# Editing a nanobody against a GIY-YIG nuclease family protein

The target is a GIY-YIG nuclease family protein from Fusobacteriaceae, possibly a single domain of it.

Target sequence: MESNLWYVYMLRCEDNSIYTGIAKNYEKRFKEHLDGVGAKYTKSRKPVKIEKIFQCFTRSEASKLEYKIKKLTKIKKEKLIFE

Starting nanobody, numbered sequentially along the chain: DVQLVESGGGLVQAGGSLRVSCAASGRTERVYSIGWFRQAPGKEREFVAAIRLEDGGTYYADSVKGRFTISRDSAKNTVYLQMNSLKPEDTAVYYCAALQKIYRPRRSGDEPNVYWGQGTQVTVSS

The two are predicted to dock like this:
């Protein structure tokens, strides 16, 4: 039995910054970022790898989690990745 | 491995109430979210409600907001869905699902596990 799950993902970029986003297919979304068609941020700051993902039941849950993560300091984002 | 057992389904008249339960057992220490989905005959399975176990945050589909409440027994690995003001449209098999924490998104074989119960039938008569 399959579900339409959503993911929050955190990308490491070339400048060592962290980009956070949501997707139903985080691997496909990562390829879009690599190809320069993902987001403005990752067009100018090339992504290197996916550091972390979080699985969510809904887009709404993923969006709320994404918002919380985006407000974190760099240090707290790094702590989430380590965990 | 996590096992989920739903209970509490049944037949109820429109406007009535029903509470379904989801008991989790096994290696539950890595479970971070439990939720409910439902599937009516001939329809796709749809999300109903979920609760994050770490902070108690709750999430609802628009179709059930204000009528359904998801909650957790903090002493137990049990999650409840209280369904009030039931409508015939709420008739479905209700499935419990559990999500584990995801650490390693490196390969397709690293996909996180989603655990499903067998479902409990809820029928709302008009």
């Amino acid at each position: 039995m399959e579900s339409n799950l959503w993911y929050v993902y955190m990308l490491r970029c070339e400048d060592n910054s962290i980009y956070t986003g949501i997707a139903k297919n985080y691997e496909k979304r990562f390829k879009e970022h690599l190809d320069g068609v993902g987001a403005k941020y990752t067009k100018s700051r090339k992504p290197v790898k996916i550091e972390k993902i979080f699985q969510c039941f809904t887009r709404s849950e993923a969006s709320k989690l994404e918002y919380k993560i985006k407000k974190l300091t760099k240090i707290k984002k790094e702590k989430l990745i380590f965990e | 491995d996590v096992q989920l057992v739903e209970s509490g389904g049944g037949l109820v008249q429109a406007g009535g109430s029903l509470r379904v339960s989801c008991a989790a057992s096994g290696r539950t220490e890595r479970v971070y979210s439990i939720g409910w989905f439902r599937q009516a005959p001939g329809k796709e399975r749809e999300f109903v409600a979920a609760i994050r176990l770490e902070d108690g945050g709750t999430y609802y589909a628009d179709s059930v907001k204000g009528r359904f409440t998801i909650s957790r027994d903090s002493a137990k690995n049990t999650v409840y869905l209280q369904m009030n003001s039931l409508k015939p449209e709420d008739t479905a098999v209700y499935y419990c699902a559990a999500l584990q924490k995801i650490y390693r998104p490196r390969r397709s074989g690293d996909e996180p596990n989603v655990y499903w119960g067998q479902g409990t039938q809820v029928t709302v008569s008009s």

All structures and binding effects described here are computed, not measured.

## Y59L and L99I

The first design puts leucine in place of Y59 in the binder's CDR2 and isoleucine in place of L99 in CDR3. The starting nanobody has no reliable pose, so neither has known contacts. The modelled interface after these edits is less stable. The pose stays uncertain, offering no explanation, and the start remains the working design.

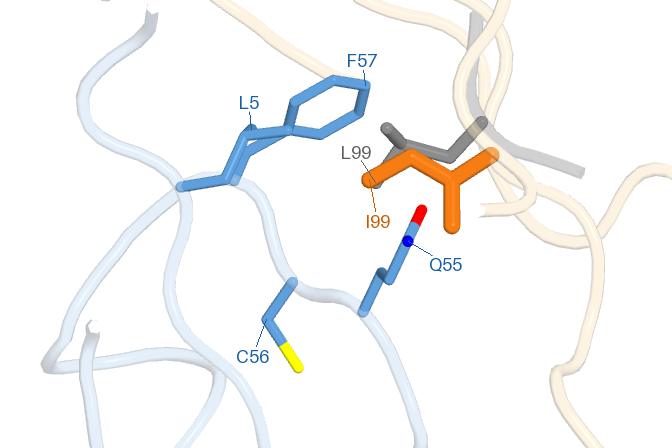
L99I near target L5, Q55, C56 and F57, with the old side chain gray, the new one orange and target residues blue. Throughout, dashed lines are the polar contacts of just the one model drawn; the text goes by what most predictions agree on, which may be fewer bonds.

## L99K and V114I

These CDR3 edits add a positive charge and enlarge a branched side chain, again with no known contacts to compare. Predicted binding goes down. No dependable pose emerges to show why, and both edits are dropped.

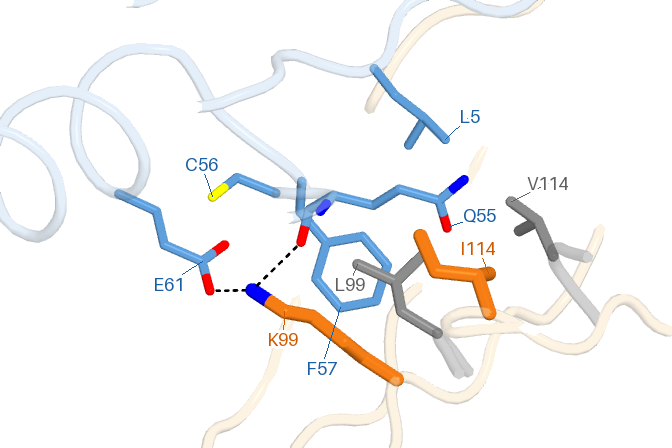
L99K and V114I with target L5, Q55, F57 and E61.

## G57D, R104F and E111Y

A CDR2 glycine becomes acidic, and two charged CDR3 residues become aromatic, all at positions whose partners are still unknown. Together the edits seem to enhance predicted affinity, and this becomes the working design.

A defined pose now appears. Binder D57 forms salt bridges with the target's helical K64 and K68, while binder F104 lies against target Y26 and I50. Y111 finds no lasting partner. Charge pairing and nonpolar packing could both help, but their contributions cannot be separated.

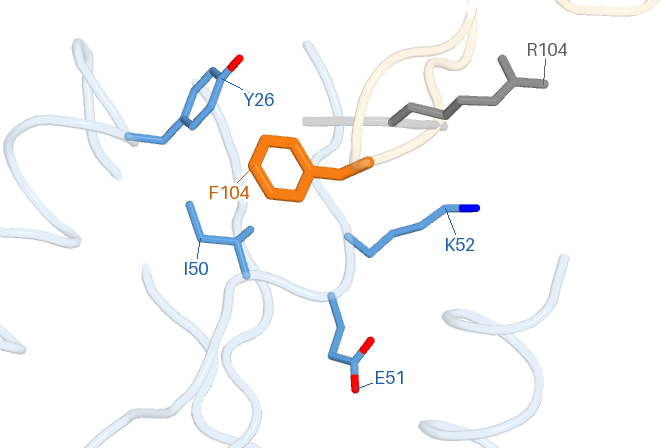
R104F with target Y26, I50, E51 and K52.

## G35A and F104L

Binder G35, in CDR1, only grazes target F57, while binder F104 rests on target Y26 and I50. With alanine and leucine in their places, the model says the interface weakens.

Binder A35 packs against target F57, but binder A50 loses that contact, and L104 shifts to target E51 and K52. Leaving a nonpolar patch for charged neighbours may be the cost. Neither edit is kept.

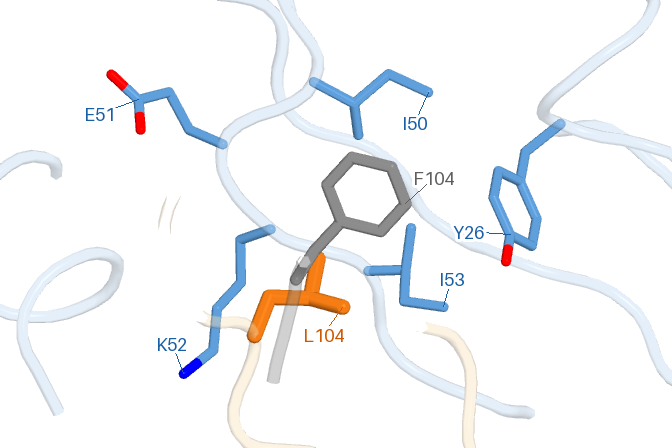
F104L with target Y26, I50, E51, K52 and I53.

## S33A and R106Y

Binder S33, in CDR1, contacts target F57 and hydrogen-bonds to target E61. R106, in CDR3, just brushes target Y26. For S33A with R106Y, the predicted outcome is about the same affinity.

A33 keeps the packing but loses the hydrogen bond. Y106 covers target Y26, I50, E51 and I53 and hydrogen-bonds to target E27, while binder F104 moves away to target I81 and F82. Gains and losses perhaps cancel, and the working design is unchanged.

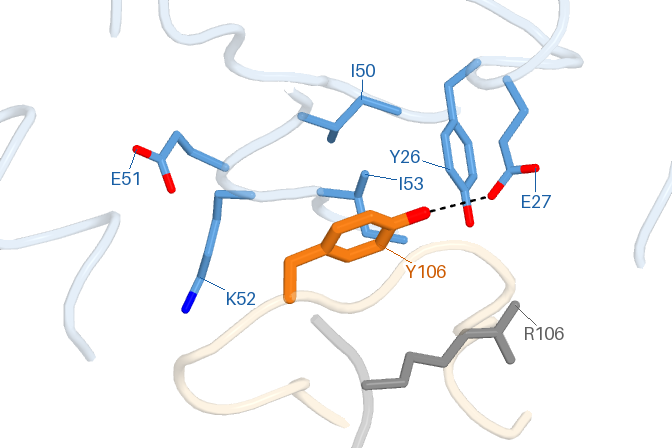
R106Y with target Y26, E27, I50 and I53, the old binder laid onto the new pose.

## D55S, D57Q and P112H

In the binder's CDR2, D55 pairs with target K68, and D57 with target K64 and K68. Both become neutral, and CDR3's P112, which has no consistent contact, becomes histidine. The modelled interface is far less stable.

The pose becomes uncertain. Removing the negative charge facing the lysines is a likely cause, though the histidine may contribute. The edits are discarded.

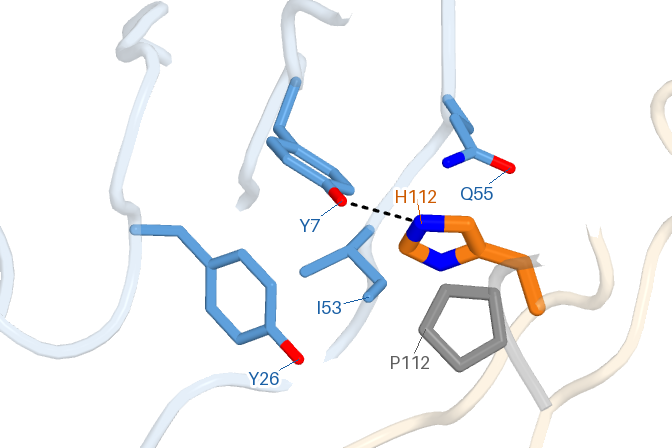
P112H with target Y7, Y26, I53 and Q55.

## L99G, F104P and P112A

Three CDR3 residues shrink. Binder L99 lies against target L5, Q55, C56 and F57, binder F104 contacts target Y26 and I50, and P112 has no regular partner. Predicted binding stays roughly put.

G99 only skims the target, P104 retains target I50, and A112 makes a backbone hydrogen bond to target Q55. Binder Y32 gains packing on target F54 and L65 but loses its hydrogen bond. The interface apparently rearranges without net benefit, and the edits are not adopted.

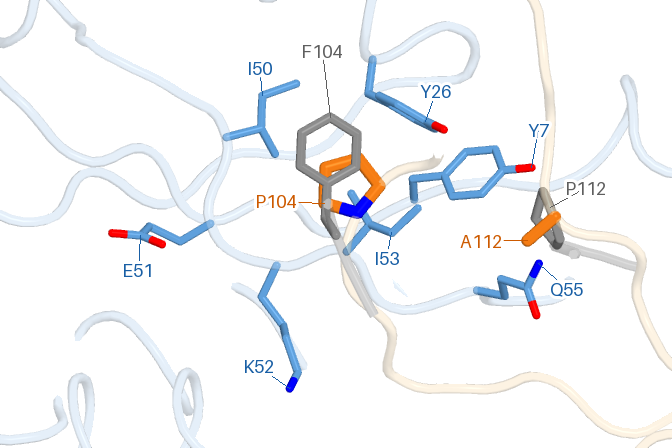
F104P and P112A with target Y26, I50, I53 and Q55.

## I34F, I102S and P112Y

Binder I34, in CDR1, lightly touches target F57. In CDR3, I102 packs against I53 and Q55 on a target strand, and P112 makes no stable contact. The three replacements seem to diminish predicted affinity sharply.

No reliable pose survives. Serine would give up nonpolar packing, and either new aromatic ring might crowd its surroundings, but no single cause is isolated. The working design stands.

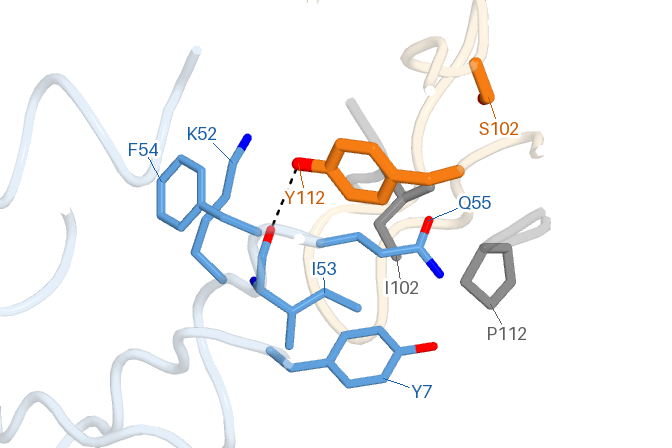
P112Y and I102S with target Y7, I53, F54 and Q55.

## Y32L, I102L and P112F

Binder Y32, in CDR1, packs on target Q55 and hydrogen-bonds to its backbone. It becomes leucine, as does I102, which contacts target I53 and Q55, while the unengaged P112 becomes phenylalanine. The model says the interface weakens greatly.

The pose is again unresolved, and the edits are dropped. Leucine cannot make the side-chain hydrogen bond at 32. Histidine, tyrosine and phenylalanine at 112 have now each accompanied a large decline, which suggests limited room there, although none is tested alone.

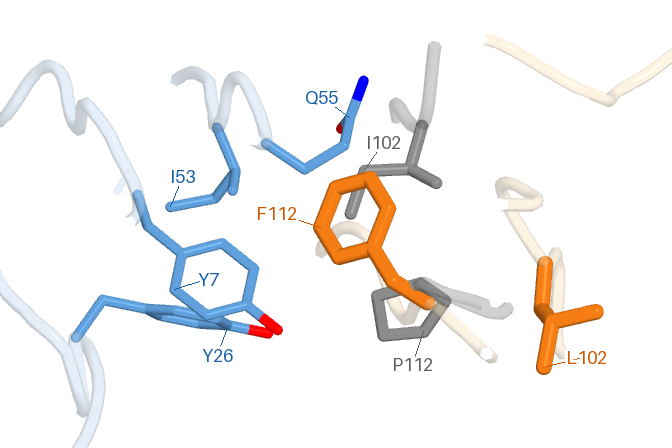
P112F and I102L with target Y7, Y26, I53 and Q55.

## Y32N and V114I

Binder Y32, with its packing and hydrogen bond at target Q55, becomes asparagine. V114, which rests on target L5, becomes isoleucine. The predicted outcome is a gain of affinity, and both edits enter the working design.

N32 preserves the bond to the target's Q55 backbone with a smaller side chain, while I114 only brushes target M1, L5 and F57. A compact polar residue may fit better at 32, but the contacts do not clearly explain the gain.

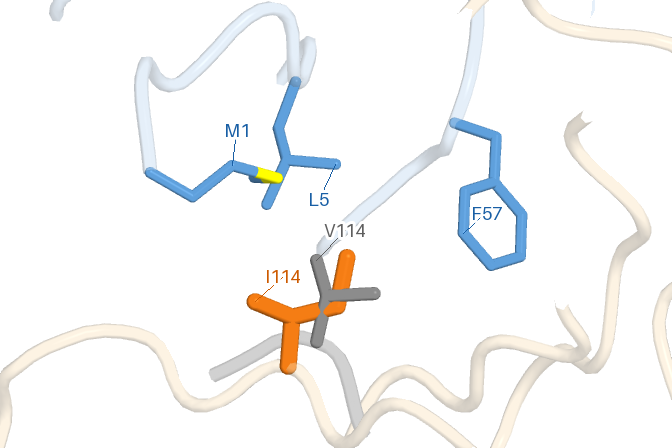
V114I with target M1, L5 and F57.

## L99G

This edit removes the binder side chain that packs against target L5, Q55, C56 and F57. The modelled interface is more stable, and the glycine is carried forward.

G99 itself makes little contact, but neighbouring Q100 gains a backbone-to-backbone hydrogen bond with target Q55. Binder N32 reaches target F54, and binder R52 trades its salt bridge with target E61 for packing on L65. Glycine probably lets CDR3 settle against the target strand. Its earlier neutral showing came with Y32 still present and two accompanying edits.

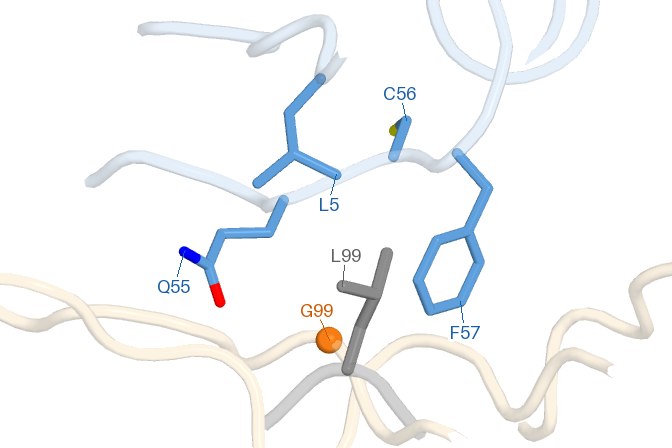
L99G with target L5, Q55, C56 and F57.

## N32E and I102V

Binder N32 packs on target F54 and hydrogen-bonds to target E61 and the Q55 backbone. Binder I102 contacts target I53 and pairs with its backbone. With glutamate and valine substituted, predicted binding goes down steeply.

V102 keeps both interactions, whereas E32 retains only the packing. A carboxylate cannot replace asparagine as a hydrogen-bond donor and may repel target E61, making N32E the likelier cause. Binder R52 regains its salt bridge with target E61, evidently without compensating. Neither edit is kept.

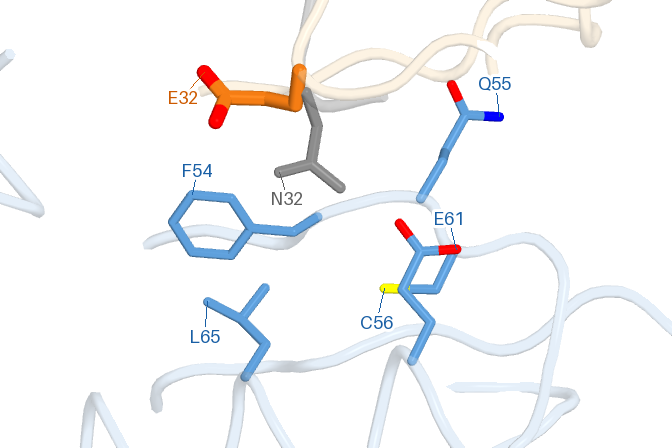
N32E with target F54, Q55, E61 and L65.

## G35A and F104P

Binder G35 hardly reaches target F57. Binder F104 now contacts target Y26, I50, E51 and I53 and pairs with the E51 backbone. The two edits seem to enhance predicted affinity, and both join the working design.

A35 packs on target F57. P104 gives up the backbone bond but keeps target Y26, I50 and I53. Binder Y103, P112 and I114 gain packing on target E51, I53 and F57, respectively. Proline may stiffen CDR3 in a useful shape while alanine fills a small gap. Each has appeared before without a gain, so the benefit may depend on their pairing or on the intervening edits.

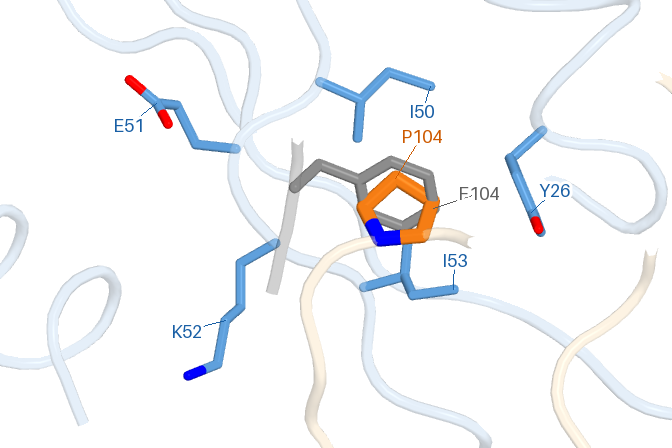
F104P with target Y26, I50, E51 and I53, the old binder laid onto the new pose.

## K101S

Binder K101, in CDR3, lies against target F54. With serine there, the model says the interface weakens.

S101 still touches target F54, but binder N32 loses its packing and hydrogen bonds. New contacts from binder R52 and Y103 apparently do not make up for this. The long lysine may help hold CDR1 and CDR3 in their arrangement, and it stays.

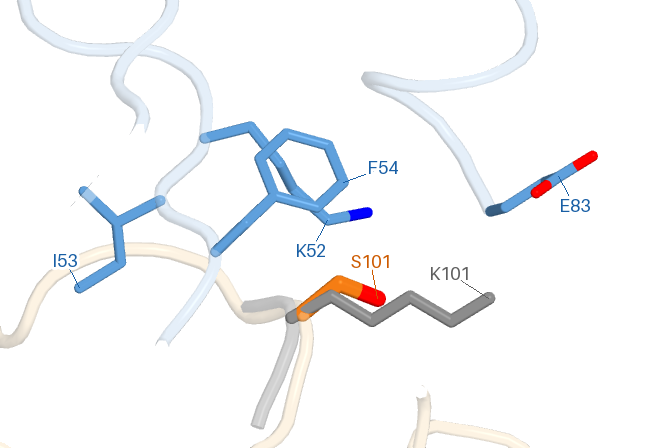
K101S with target K52, I53, F54 and E83.

## G99Q, S108N and Y111P

These CDR3 residues touch the target only lightly: G99 at target Q55 and F57, S108 at target E27, and Y111 at target Y26. The predicted outcome of replacing them is a large loss of affinity.

The pose can no longer be placed reliably. Glutamine may undo the close approach that glycine allows, and proline at 111 may distort the loop. All three edits are dropped.

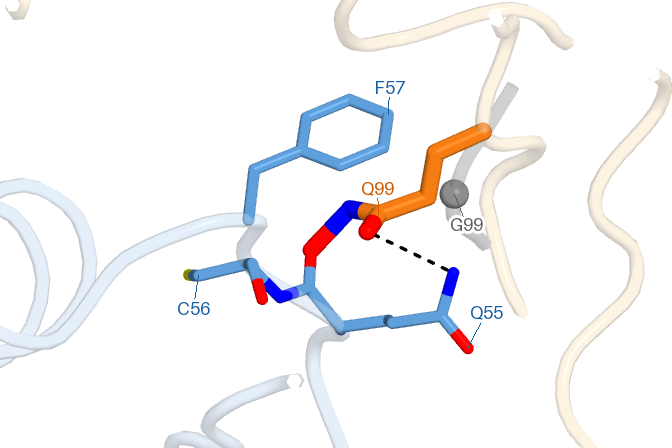
G99Q with target Q55, C56 and F57.

## S33T, K101L and I102V

Binder S33 contacts target F57 and hydrogen-bonds to target E61, binder K101 lies on target F54, and binder I102 packs and pairs backbones with target I53. After the three substitutions, the modelled interface is far less stable.

T33 keeps serine's interactions and L101 adds target K52, but V102 lacks the backbone bond. Binder N32 also loses target F54 and E61, as it did with K101S, again suggesting a supporting role for the lysine. The working design is unchanged.

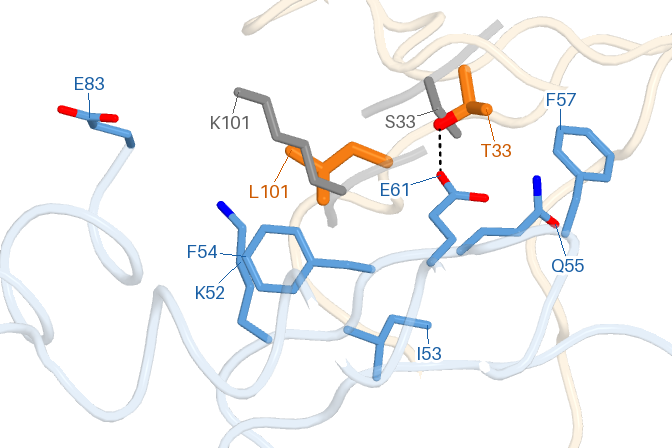
S33T and K101L with target K52, F54, F57 and E61.

## What the predictions favor

The best design carries Y32N, G35A, G57D, L99G, R104P, E111Y and V114I. It has a well-defined modelled interface and is predicted to bind far better than the start.

Final sequence: DVQLVESGGGLVQAGGSLRVSCAASGRTERVNSIAWFRQAPGKEREFVAAIRLEDGDTYYADSVKGRFTISRDSAKNTVYLQMNSLKPEDTAVYYCAAGQKIYPPRRSGDYPNIYWGQGTQVTVSS

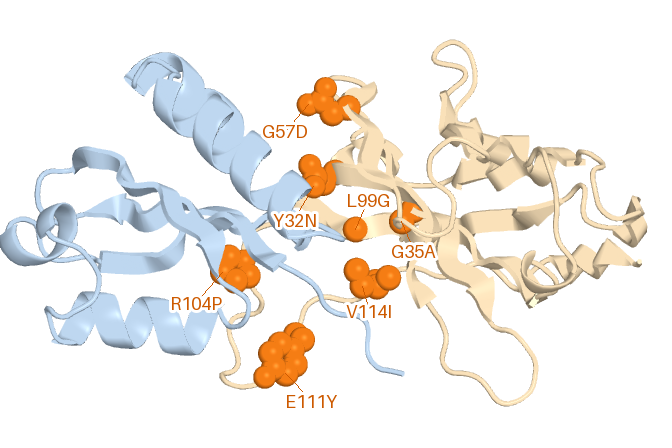
The whole final complex, with the target pale blue, the binder pale orange and side chains that differ from the start as orange spheres.

The predictions favor a CDR3 that runs along the target strand, with binder Q100 and I102 pairing backbones with target Q55 and I53. Glycine suits binder position 99, lysine 101 and isoleucine 102. Proline at 104 covers target Y26, I50 and I53.

Target F57 sits among mostly nonpolar binder residues: A35, A50, A97, I114 and the framework's F37 and F47. Target E61 is matched by small, neutral hydrogen-bond donors, binder N32 and S33, while target K64 and K68 favor the aspartates at binder positions 55 and 57.

The predictions discourage restoring bulk at 99 or shortening K101. On the weaker evidence of combined edits, they also discourage an acid or leucine at 32, neutralizing the CDR2 aspartates, replacing I102 and placing an aromatic ring at 112.